# Mutational analysis of a minibinder against a phage gp6-like head-tail connector protein

Target, the gp6-like head-tail connector protein from Eubacteriales: MENILSEVKLSLGLSSSDKDELLLSLIGRWAQRVLNHINEKQLPAELEYIVTELTIARYNQLGSEGLNSENSDGVNISYNTNLLSLYTKDLDKWIKDNKTQSNSRVRMRLI

Starting binder, 64 residues: SRPEIERLEAEMRRLVAEIGSEAAQRLMNQFEMFREYVLKSEEQTIEILKIVIRILEEKLAAQQ

Computed backbone of the complex, before any changes:
């Protein structure tokens, strides 16, 4: 968690606490969506980068679109669905590698 | 440590009660989601609690 918030702020060039509340909200929502997708109770350390990257991407969208925590619900649902879809393969690979045991060869694709 | 976490949680709850806003309550609810699903160590819990408390102190100051 601290690594996620710190990494997000580093990537966004933020050195102050002004955006911490917004960033924590985004991090929490993405963590929850990732956990729901992989059906787990604890965010695996190897998937933290996904939460980090989704948070950065969403933060930039909010700034670019003039949106923030006062969402137009339909618009936010579309943005979040589109962003998450970029990582579906990574999440599905994690599931195969860690929950089914039948996909150990996928982890061996380090070539 | 456990006593530090208990102290910080008590301070968080006190600030939320004093502020009395929906936004303060939502921030506390967000922390509890992190504690249950994301935070893995006492060190991480303390670090996030300190951040949440700072945000709550800013909200209280802004209520002037």
């Amino acid at each position: 968690m601290e690594n996620i918030l710190s990494e997000v702020k580093l990537s966004l060039g933020l050195s102050s606490s002004d955006k911490d509340e917004l960033l924590l909200s985004l991090i929490g929502r993405w963590a929850q969506r990732v956990l729901n997708h992989i059906n787990e109770k604890q965010l695996p350390a190897e998937l933290e980068y996904i939460v980090t990257e989704l948070t950065i991407a969403r933060y930039n969208q909010l700034g670019s679109e003039g949106l923030n925590s006062e969402n137009s619900d339909g618009v936010n649902i579309s943005y979040n669905t589109n962003l998450l879809s970029l990582y579906t393969k990574d999440l599905d690979k994690w599931i195969k590698d860690n929950k089914t045991q039948s996909n150990s060869r996928v982890r061996m694709r380090l070539i | 440590s456990r006593p530090e976490i208990e102290r910080l949680e008590a301070e968080m709850r006190r600030l939320v009660a004093e502020i009395g806003s929906e936004a303060a309550q939502r921030l506390m609810n967000q922390f509890e989601m992190f504690r249950e699903y994301v935070l893995k160590s006492e060190e991480q819990t303390i670090e996030i609690l300190k951040i949440v408390i700072r945000i709550l102190e800013e909200k209280l100051a802004a209520q002037q």

The target site comprises helical residues I4, L5, D20, E21, L24, S25, I27, G28, A31, Q32, L35 and E48, and loop residues M1, E2, N3, S17, K41, Q42 and L43. The binder faces it with helices 2 and 3 and the loop between them. All structures and binding changes described here are computed, not measured.

Each variant is built on and compared with the incumbent, the best design so far. Mutated positions always belong to the binder.

## A23->L + K59->L

In the starting design, A23 on helix 2 grazes target E21, while K59 on helix 3 forms a salt bridge with it. For the double mutation, the predicted binding verdict is strongly unfavorable. No reliable pose emerges. Leucine cannot pair with a carboxylate, so the lost bridge is a plausible cause, though A23->L may contribute.

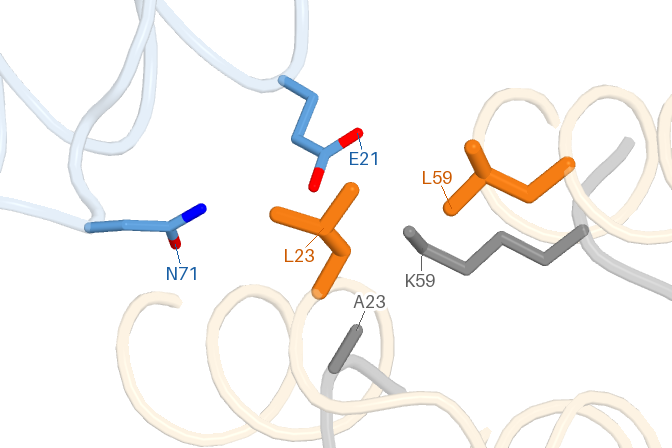
A23->L + K59->L near target E21 and N71, with old side chains gray, new ones orange and target residues blue, as in all close-ups. Dashes in these pictures mark polar contacts in a single prediction; only those that persist from model to model count as bonds in the text.

## E36->L + Y37->L + K40->I

On helix 2, E36 makes a backbone hydrogen bond with target Q42, and Y37 rests against target L35 and K41 while bonding backbone to backbone with L43. K40, in the loop, bonds to the target's L43 backbone and pairs with its E48. With these mutations, the binder is predicted to hold the target far less firmly. The model cannot place it confidently. Aliphatic replacements may suit this partly polar edge poorly, but their effects cannot be separated.

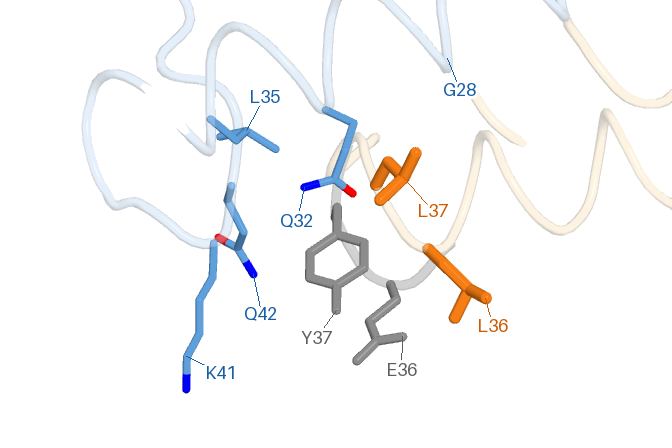
Y37->L and E36->L beside target G28, Q32, L35, K41 and Q42.

## Y37->G + I51->F + I55->R

Y37 lies against target L35 and K41. On helix 3, I51 contacts target D20, and I55 contacts both D20 and E21. This variant's computed binding is much weaker than the incumbent's, and its pose is uncertain. Glycine may loosen helix 2, or the larger residues may crowd the target despite arginine's complementary charge.

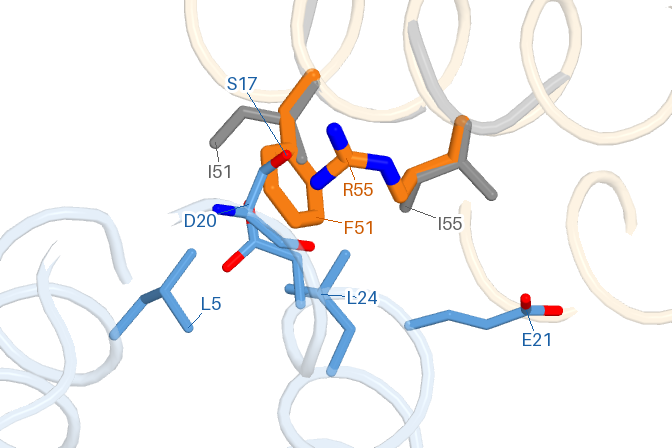
I55->R and I51->F, overlaid on the earlier pose, with target L5, S17, D20, E21 and L24.

## Y37->T

Here Y37, the neighbor of target L35, K41 and L43, changes alone. The predicted effect on binding is an improvement, and the variant becomes the incumbent. T37 keeps the L35 packing and the backbone bond to L43, giving up the K41 contact. The ring is evidently dispensable, and a compact side chain may fit better. The earlier leucine and glycine came with other mutations, so small size alone is not established as the reason.

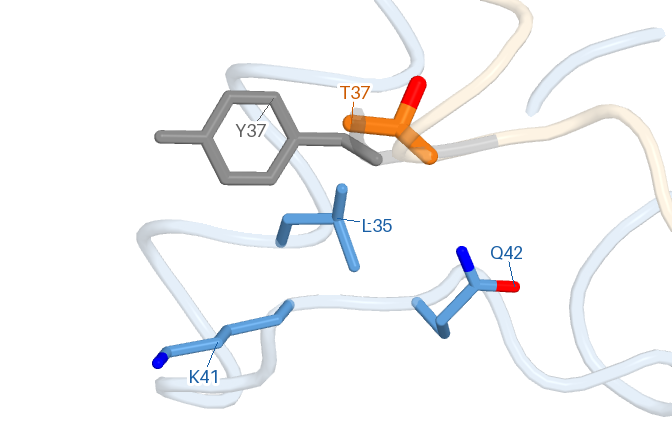
Y37->T with target L35, K41 and Q42.

## R54->S

In the new incumbent, R54 on helix 3 forms a salt bridge with target D20. For its replacement by serine, the computed verdict is heavily unfavorable. S54 makes no persistent contact, and the binder shifts on the target. The long, positive side chain probably helps position helix 3 against this acidic patch.

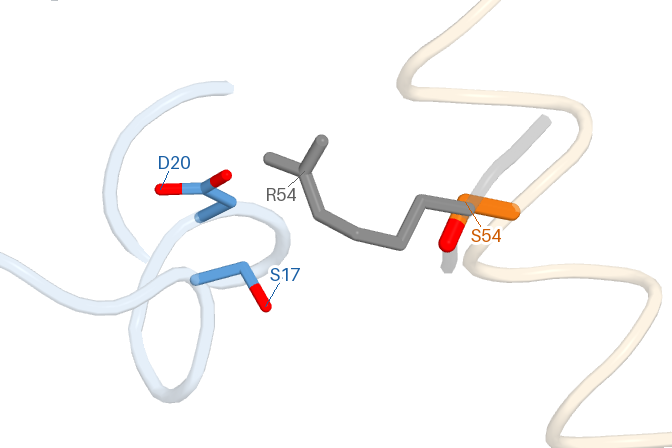
R54->S with target S17 and D20.

## M33->F + E36->Y

On helix 2, M33 only brushes target G28 and Q32, and E36 has its backbone hydrogen bond with target Q42. With both mutations, the binder is expected to hold the target more firmly, and both are carried forward. F33 packs against target G28, A31 and Q32, whereas Y36 only skims K41 and Q42. Glycine and alanine leave room on a helix surface that a flat ring could cover, although this variant does not isolate F33's contribution.

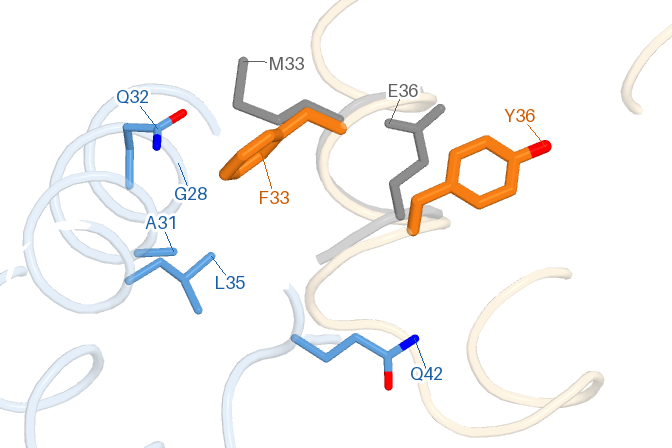
M33->F + E36->Y with target G28, A31, Q32, L35 and Q42.

## F33->L + R54->M

F33 covers target G28, A31 and Q32, while R54 now makes only slight contact with target S17. Modelled binding of this variant falls far below the incumbent's. L33 merely grazes target Q32, and M54 grazes S17 and D20. Binder I48 gains packing against target L24, but this apparently cannot offset the loss of the ring, the charge or both.

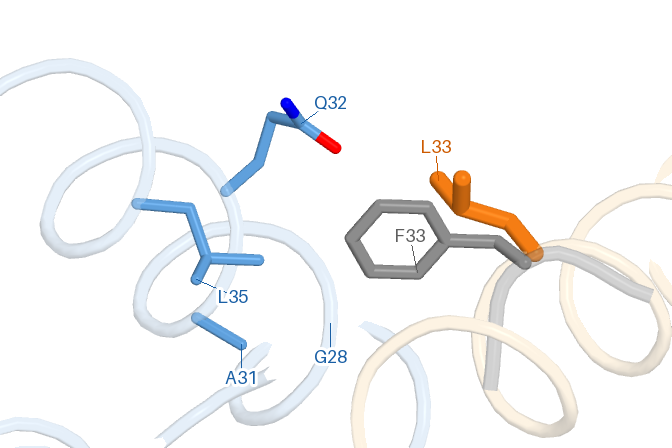
F33->L with target G28, A31, Q32 and L35.

## Q30->D + F33->E + E47->Q

Q30 on helix 2 lightly touches target L24 and S25, F33 sits on the target's G28 patch, and E47 on helix 3 has no persistent partner. The predicted effect is a large reduction in binding. Q47 gains a hydrogen bond to target N3, but D30 loses contact, E33 only brushes Q32, and binder F34 comes off target G28. Carboxylates are costly to bury and probably suit this largely nonpolar surface badly.

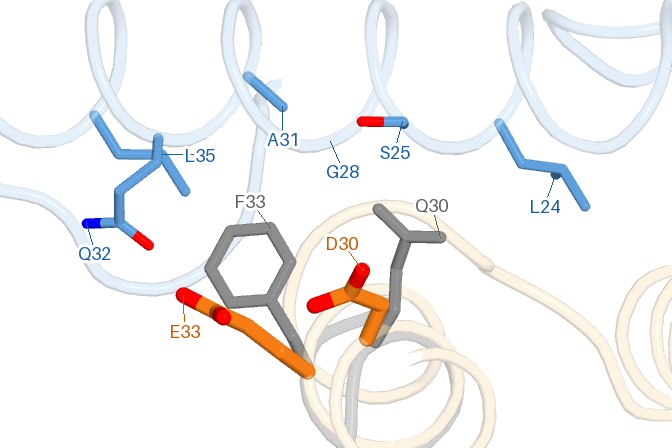
F33->E and Q30->D with target L24, S25, G28, A31, Q32 and L35.

## E47->S + I51->T

E47 has no lasting target contact, and I51 rests against target D20. The predicted verdict on this pair is neutral, so the incumbent stays. S47 likewise finds no partner, and T51 keeps the D20 contact. Threonine shares isoleucine's branched shape, which may be all this contact requires.

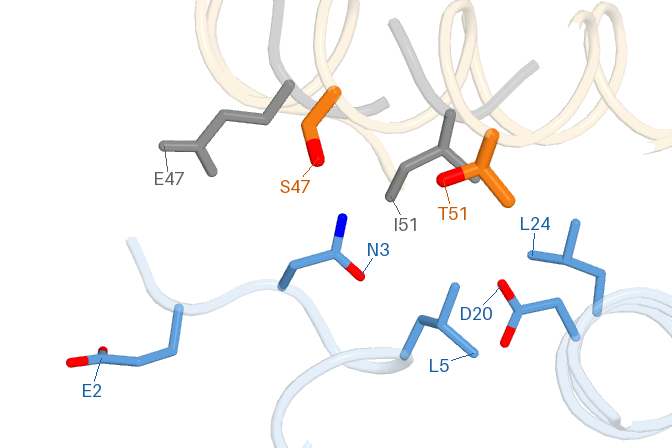
I51->T + E47->S with target E2, N3, L5, D20 and L24.

## F33->W

This mutation enlarges the ring lying over target G28, A31 and Q32. The binder is predicted to hold the target about as firmly as before, and F33 is kept. W33 packs against target A31, Q32 and L35, but the G28 contact goes and binder T37 loses its packing on L35. The larger ring seems to redistribute contact without a net benefit.

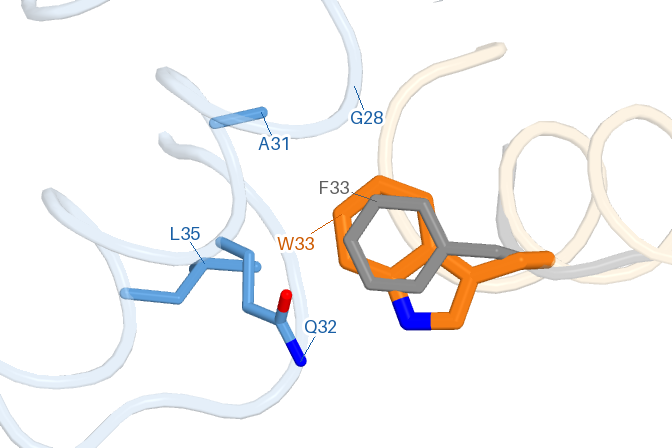
F33->W with target G28, A31, Q32 and L35.

## E58->R

E58 on helix 3 makes glancing contact with target S17. Computed binding of the arginine variant is on par with the incumbent's, and the mutation is not retained. R58 hydrogen-bonds to S17, but a bond at the rim probably gains little over those both groups can make with water.

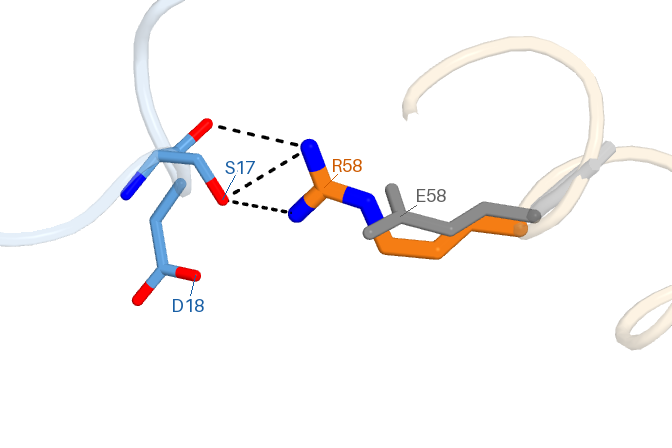
E58->R with target S17 and D18.

## L49->A

L49 on helix 3 has no regular contact with the target. The expected effect of shortening it is neutral, leaving the incumbent unchanged. A49 makes no contact either, consistent with a position outside the interface.

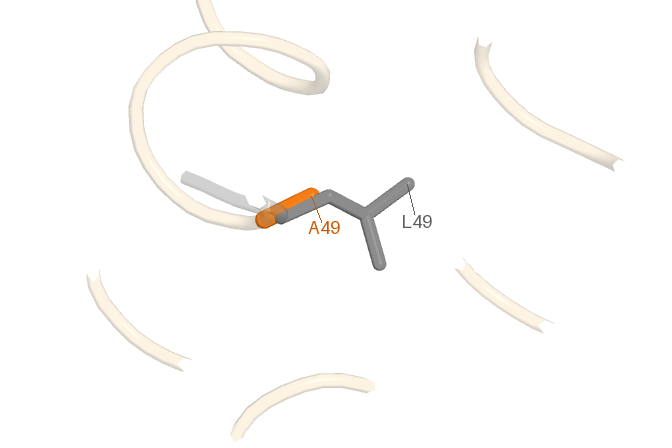
L49->A, with no target residue near enough to be drawn.

## F34->E

F34 on helix 2 packs against target L24, I27 and G28. For glutamate here, the modelled verdict is sharply unfavorable, and no dependable pose is found. This single mutation replaces a nonpolar side chain with a charge facing a hydrophobic patch, where it would probably lose water without gaining a partner.

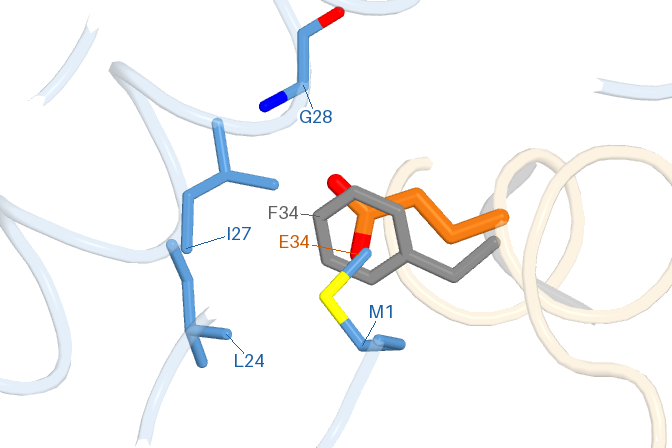
F34->E, overlaid on the earlier pose, with target M1, L24, I27 and G28.

## F33->L + E58->Y

F33 spans target G28, A31 and Q32, and E58 skims target S17. With these mutations, the binder is predicted to hold the target less firmly. L33 again retains only a light touch on Q32, and Y58 has no stable contact. Both leucine variants uncover the same patch, which suggests that the ring matters, although neither changes position 33 alone.

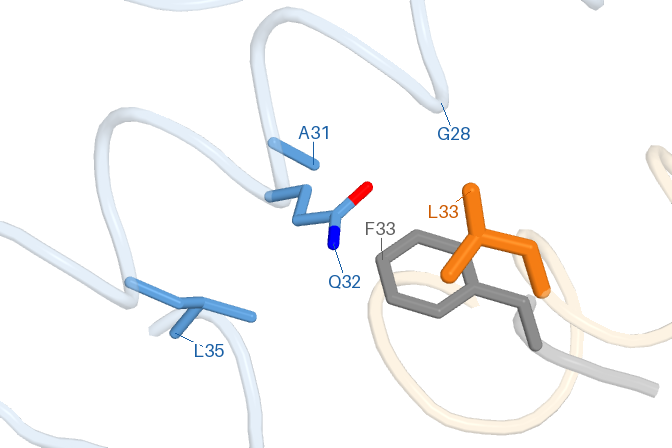
F33->L with target G28, A31, Q32 and L35.

## Q30->N + F34->L + I51->T

Q30 grazes target L24 and S25, F34 lies against target L24, I27 and G28, and I51 contacts target D20. This variant's predicted binding is stronger than the incumbent's, and all three mutations are carried forward.

N30 hydrogen-bonds to the backbone of target L24, L34 touches the old phenylalanine's partners only lightly, and T51 stays on D20. Elsewhere, binder Y36 gains a backbone hydrogen bond with target Q42, and binder I48 packs against target L5 and L24. The shorter amide and smaller hydrophobe may let both helices settle more closely, but no single mutation can be credited.

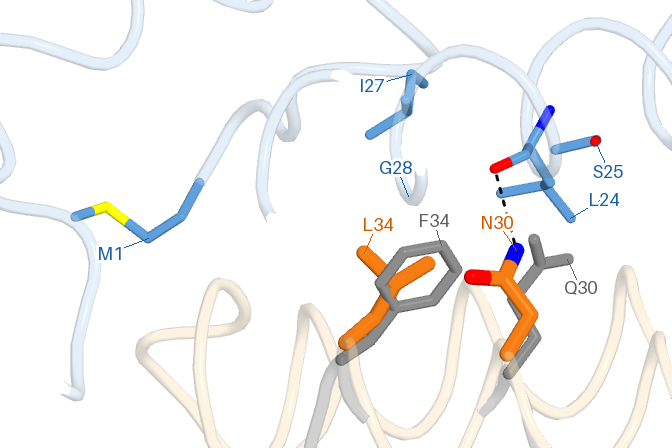
F34->L and Q30->N with target M1, L24, S25, I27 and G28.

## L34->A + E47->Q

L34 lightly contacts target L24, I27 and G28, and E47 now hydrogen-bonds to target N3. The computed effect is a steep reduction in binding, with no trustworthy pose. Alanine may be too small to cover the hydrophobic patch. Glutamine at 47 bonded to N3 in an earlier variant, making it the less obvious cause, though that variant also fared poorly.

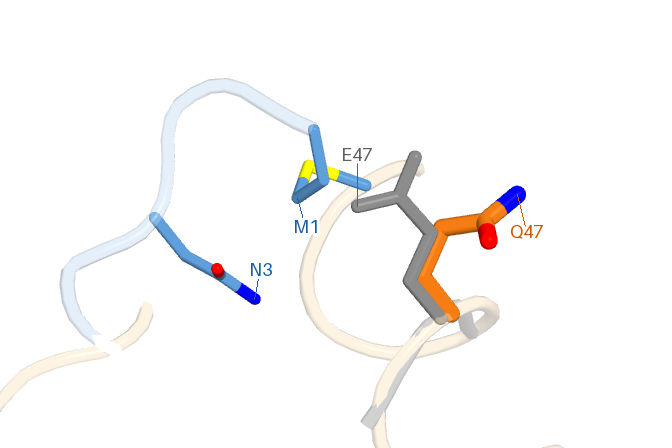
E47->Q with target M1 and N3.

## K59->N

K59 still forms its salt bridge with target E21. For asparagine, the predicted verdict is strongly unfavorable, and the binder cannot be placed with confidence. This isolated mutation supports the suspicion raised by the K59->L variant: a short, neutral side chain probably cannot maintain the link to E21.

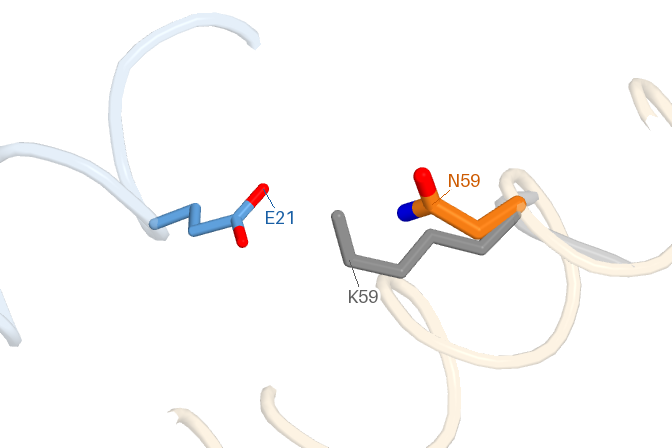
K59->N, overlaid on the earlier pose, with target E21.

## F33->Y + V52->T

F33 packs against target G28, A31 and Q32, while V52 on helix 3 just reaches target L24. With these mutations, the binder is expected to hold the target much less firmly. No reliable pose is available to explain why. Each adds a hydroxyl to a nonpolar position, which could disturb either the interface or the binder's own packing.

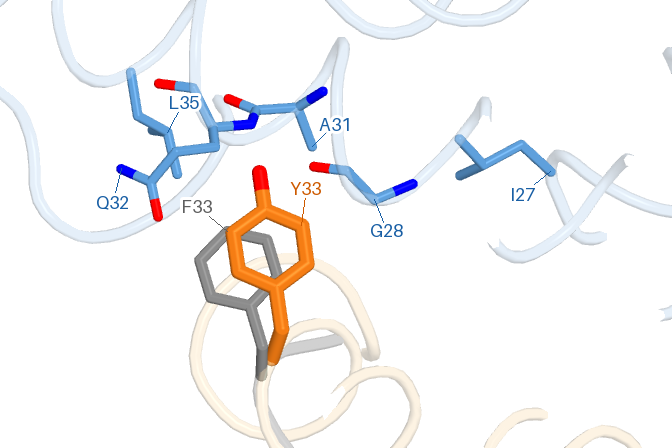
F33->Y, overlaid on the earlier pose, with target I27, G28, A31, Q32 and L35.

## L34->I + I48->V + K59->H

L34 brushes target L24, I27 and G28, I48 on helix 3 rests against target L5 and L24, and K59 pairs with target E21. Modelled binding is about level with the incumbent's, so the mutations are not adopted. I34 packs more fully on the same patch, V48 contacts target N3 instead, and H59 hydrogen-bonds to E21. Gains and losses may cancel, but the result suggests that a hydrogen bond can stand in for the salt bridge in this setting.

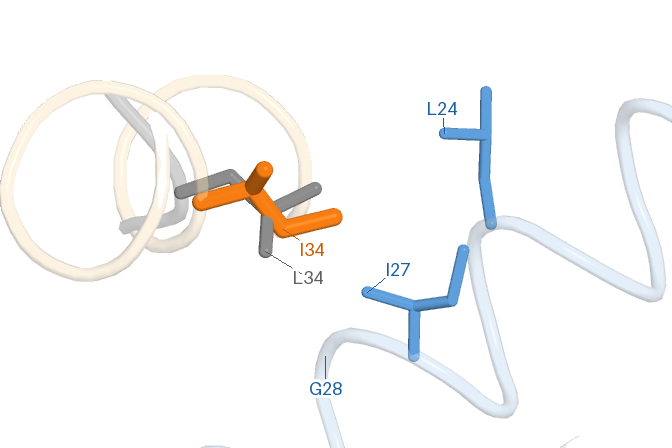
L34->I with target L24, I27 and G28.

## The final design and what the target favors

The best design carries Q30->N + M33->F + F34->L + E36->Y + Y37->T + I51->T. Its predicted binding is far better than that of the starting design, and its interface is modelled with confidence.

Final sequence: SRPEIERLEAEMRRLVAEIGSEAAQRLMNNFEFLRYTVLKSEEQTIEILKTVIRILEEKLAAQQ

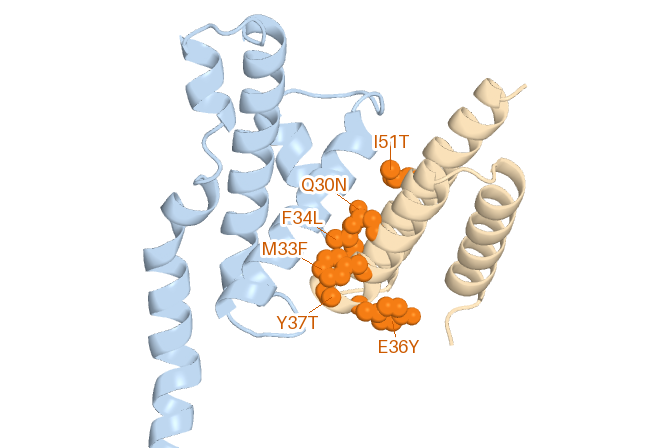
The final complex, with the target pale blue, the binder pale orange and side chains that differ from the start as orange spheres.

On helix 2, the predictions favor phenylalanine at 33, with tryptophan about equal, over target A31 and Q32. Position 34 suits a substantial hydrophobe, whether leucine, isoleucine or phenylalanine, facing target L24, I27 and G28. Threonine is preferred to tyrosine at 37, beside target L35. The best design also has hydrogen bonds involving the backbone from N30, Y36 and T37 to target L24, Q42 and L43, respectively, while V38 packs against target I4 and L43.

On helix 3, the predictions favor a partner for target E21 at position 59: lysine, or possibly histidine. Arginine is worth keeping at 54, near target D20, although its salt bridge does not appear in every model. Branched side chains at 48, 51 and 55 cover target L5, L24, D20 and E21, and Q44 and E47 hydrogen-bond to the target's E2 backbone and N3. The isolated mutations at 49 and 58 make little predicted difference.

The clearest things to avoid, on these predictions, are a negative charge at 34, serine at 54 and asparagine at 59. Leucine, glutamate or tyrosine at 33, alanine at 34, and aliphatic replacements across 36, 37 and 40 are also disfavored, though they appear only in combination with other mutations.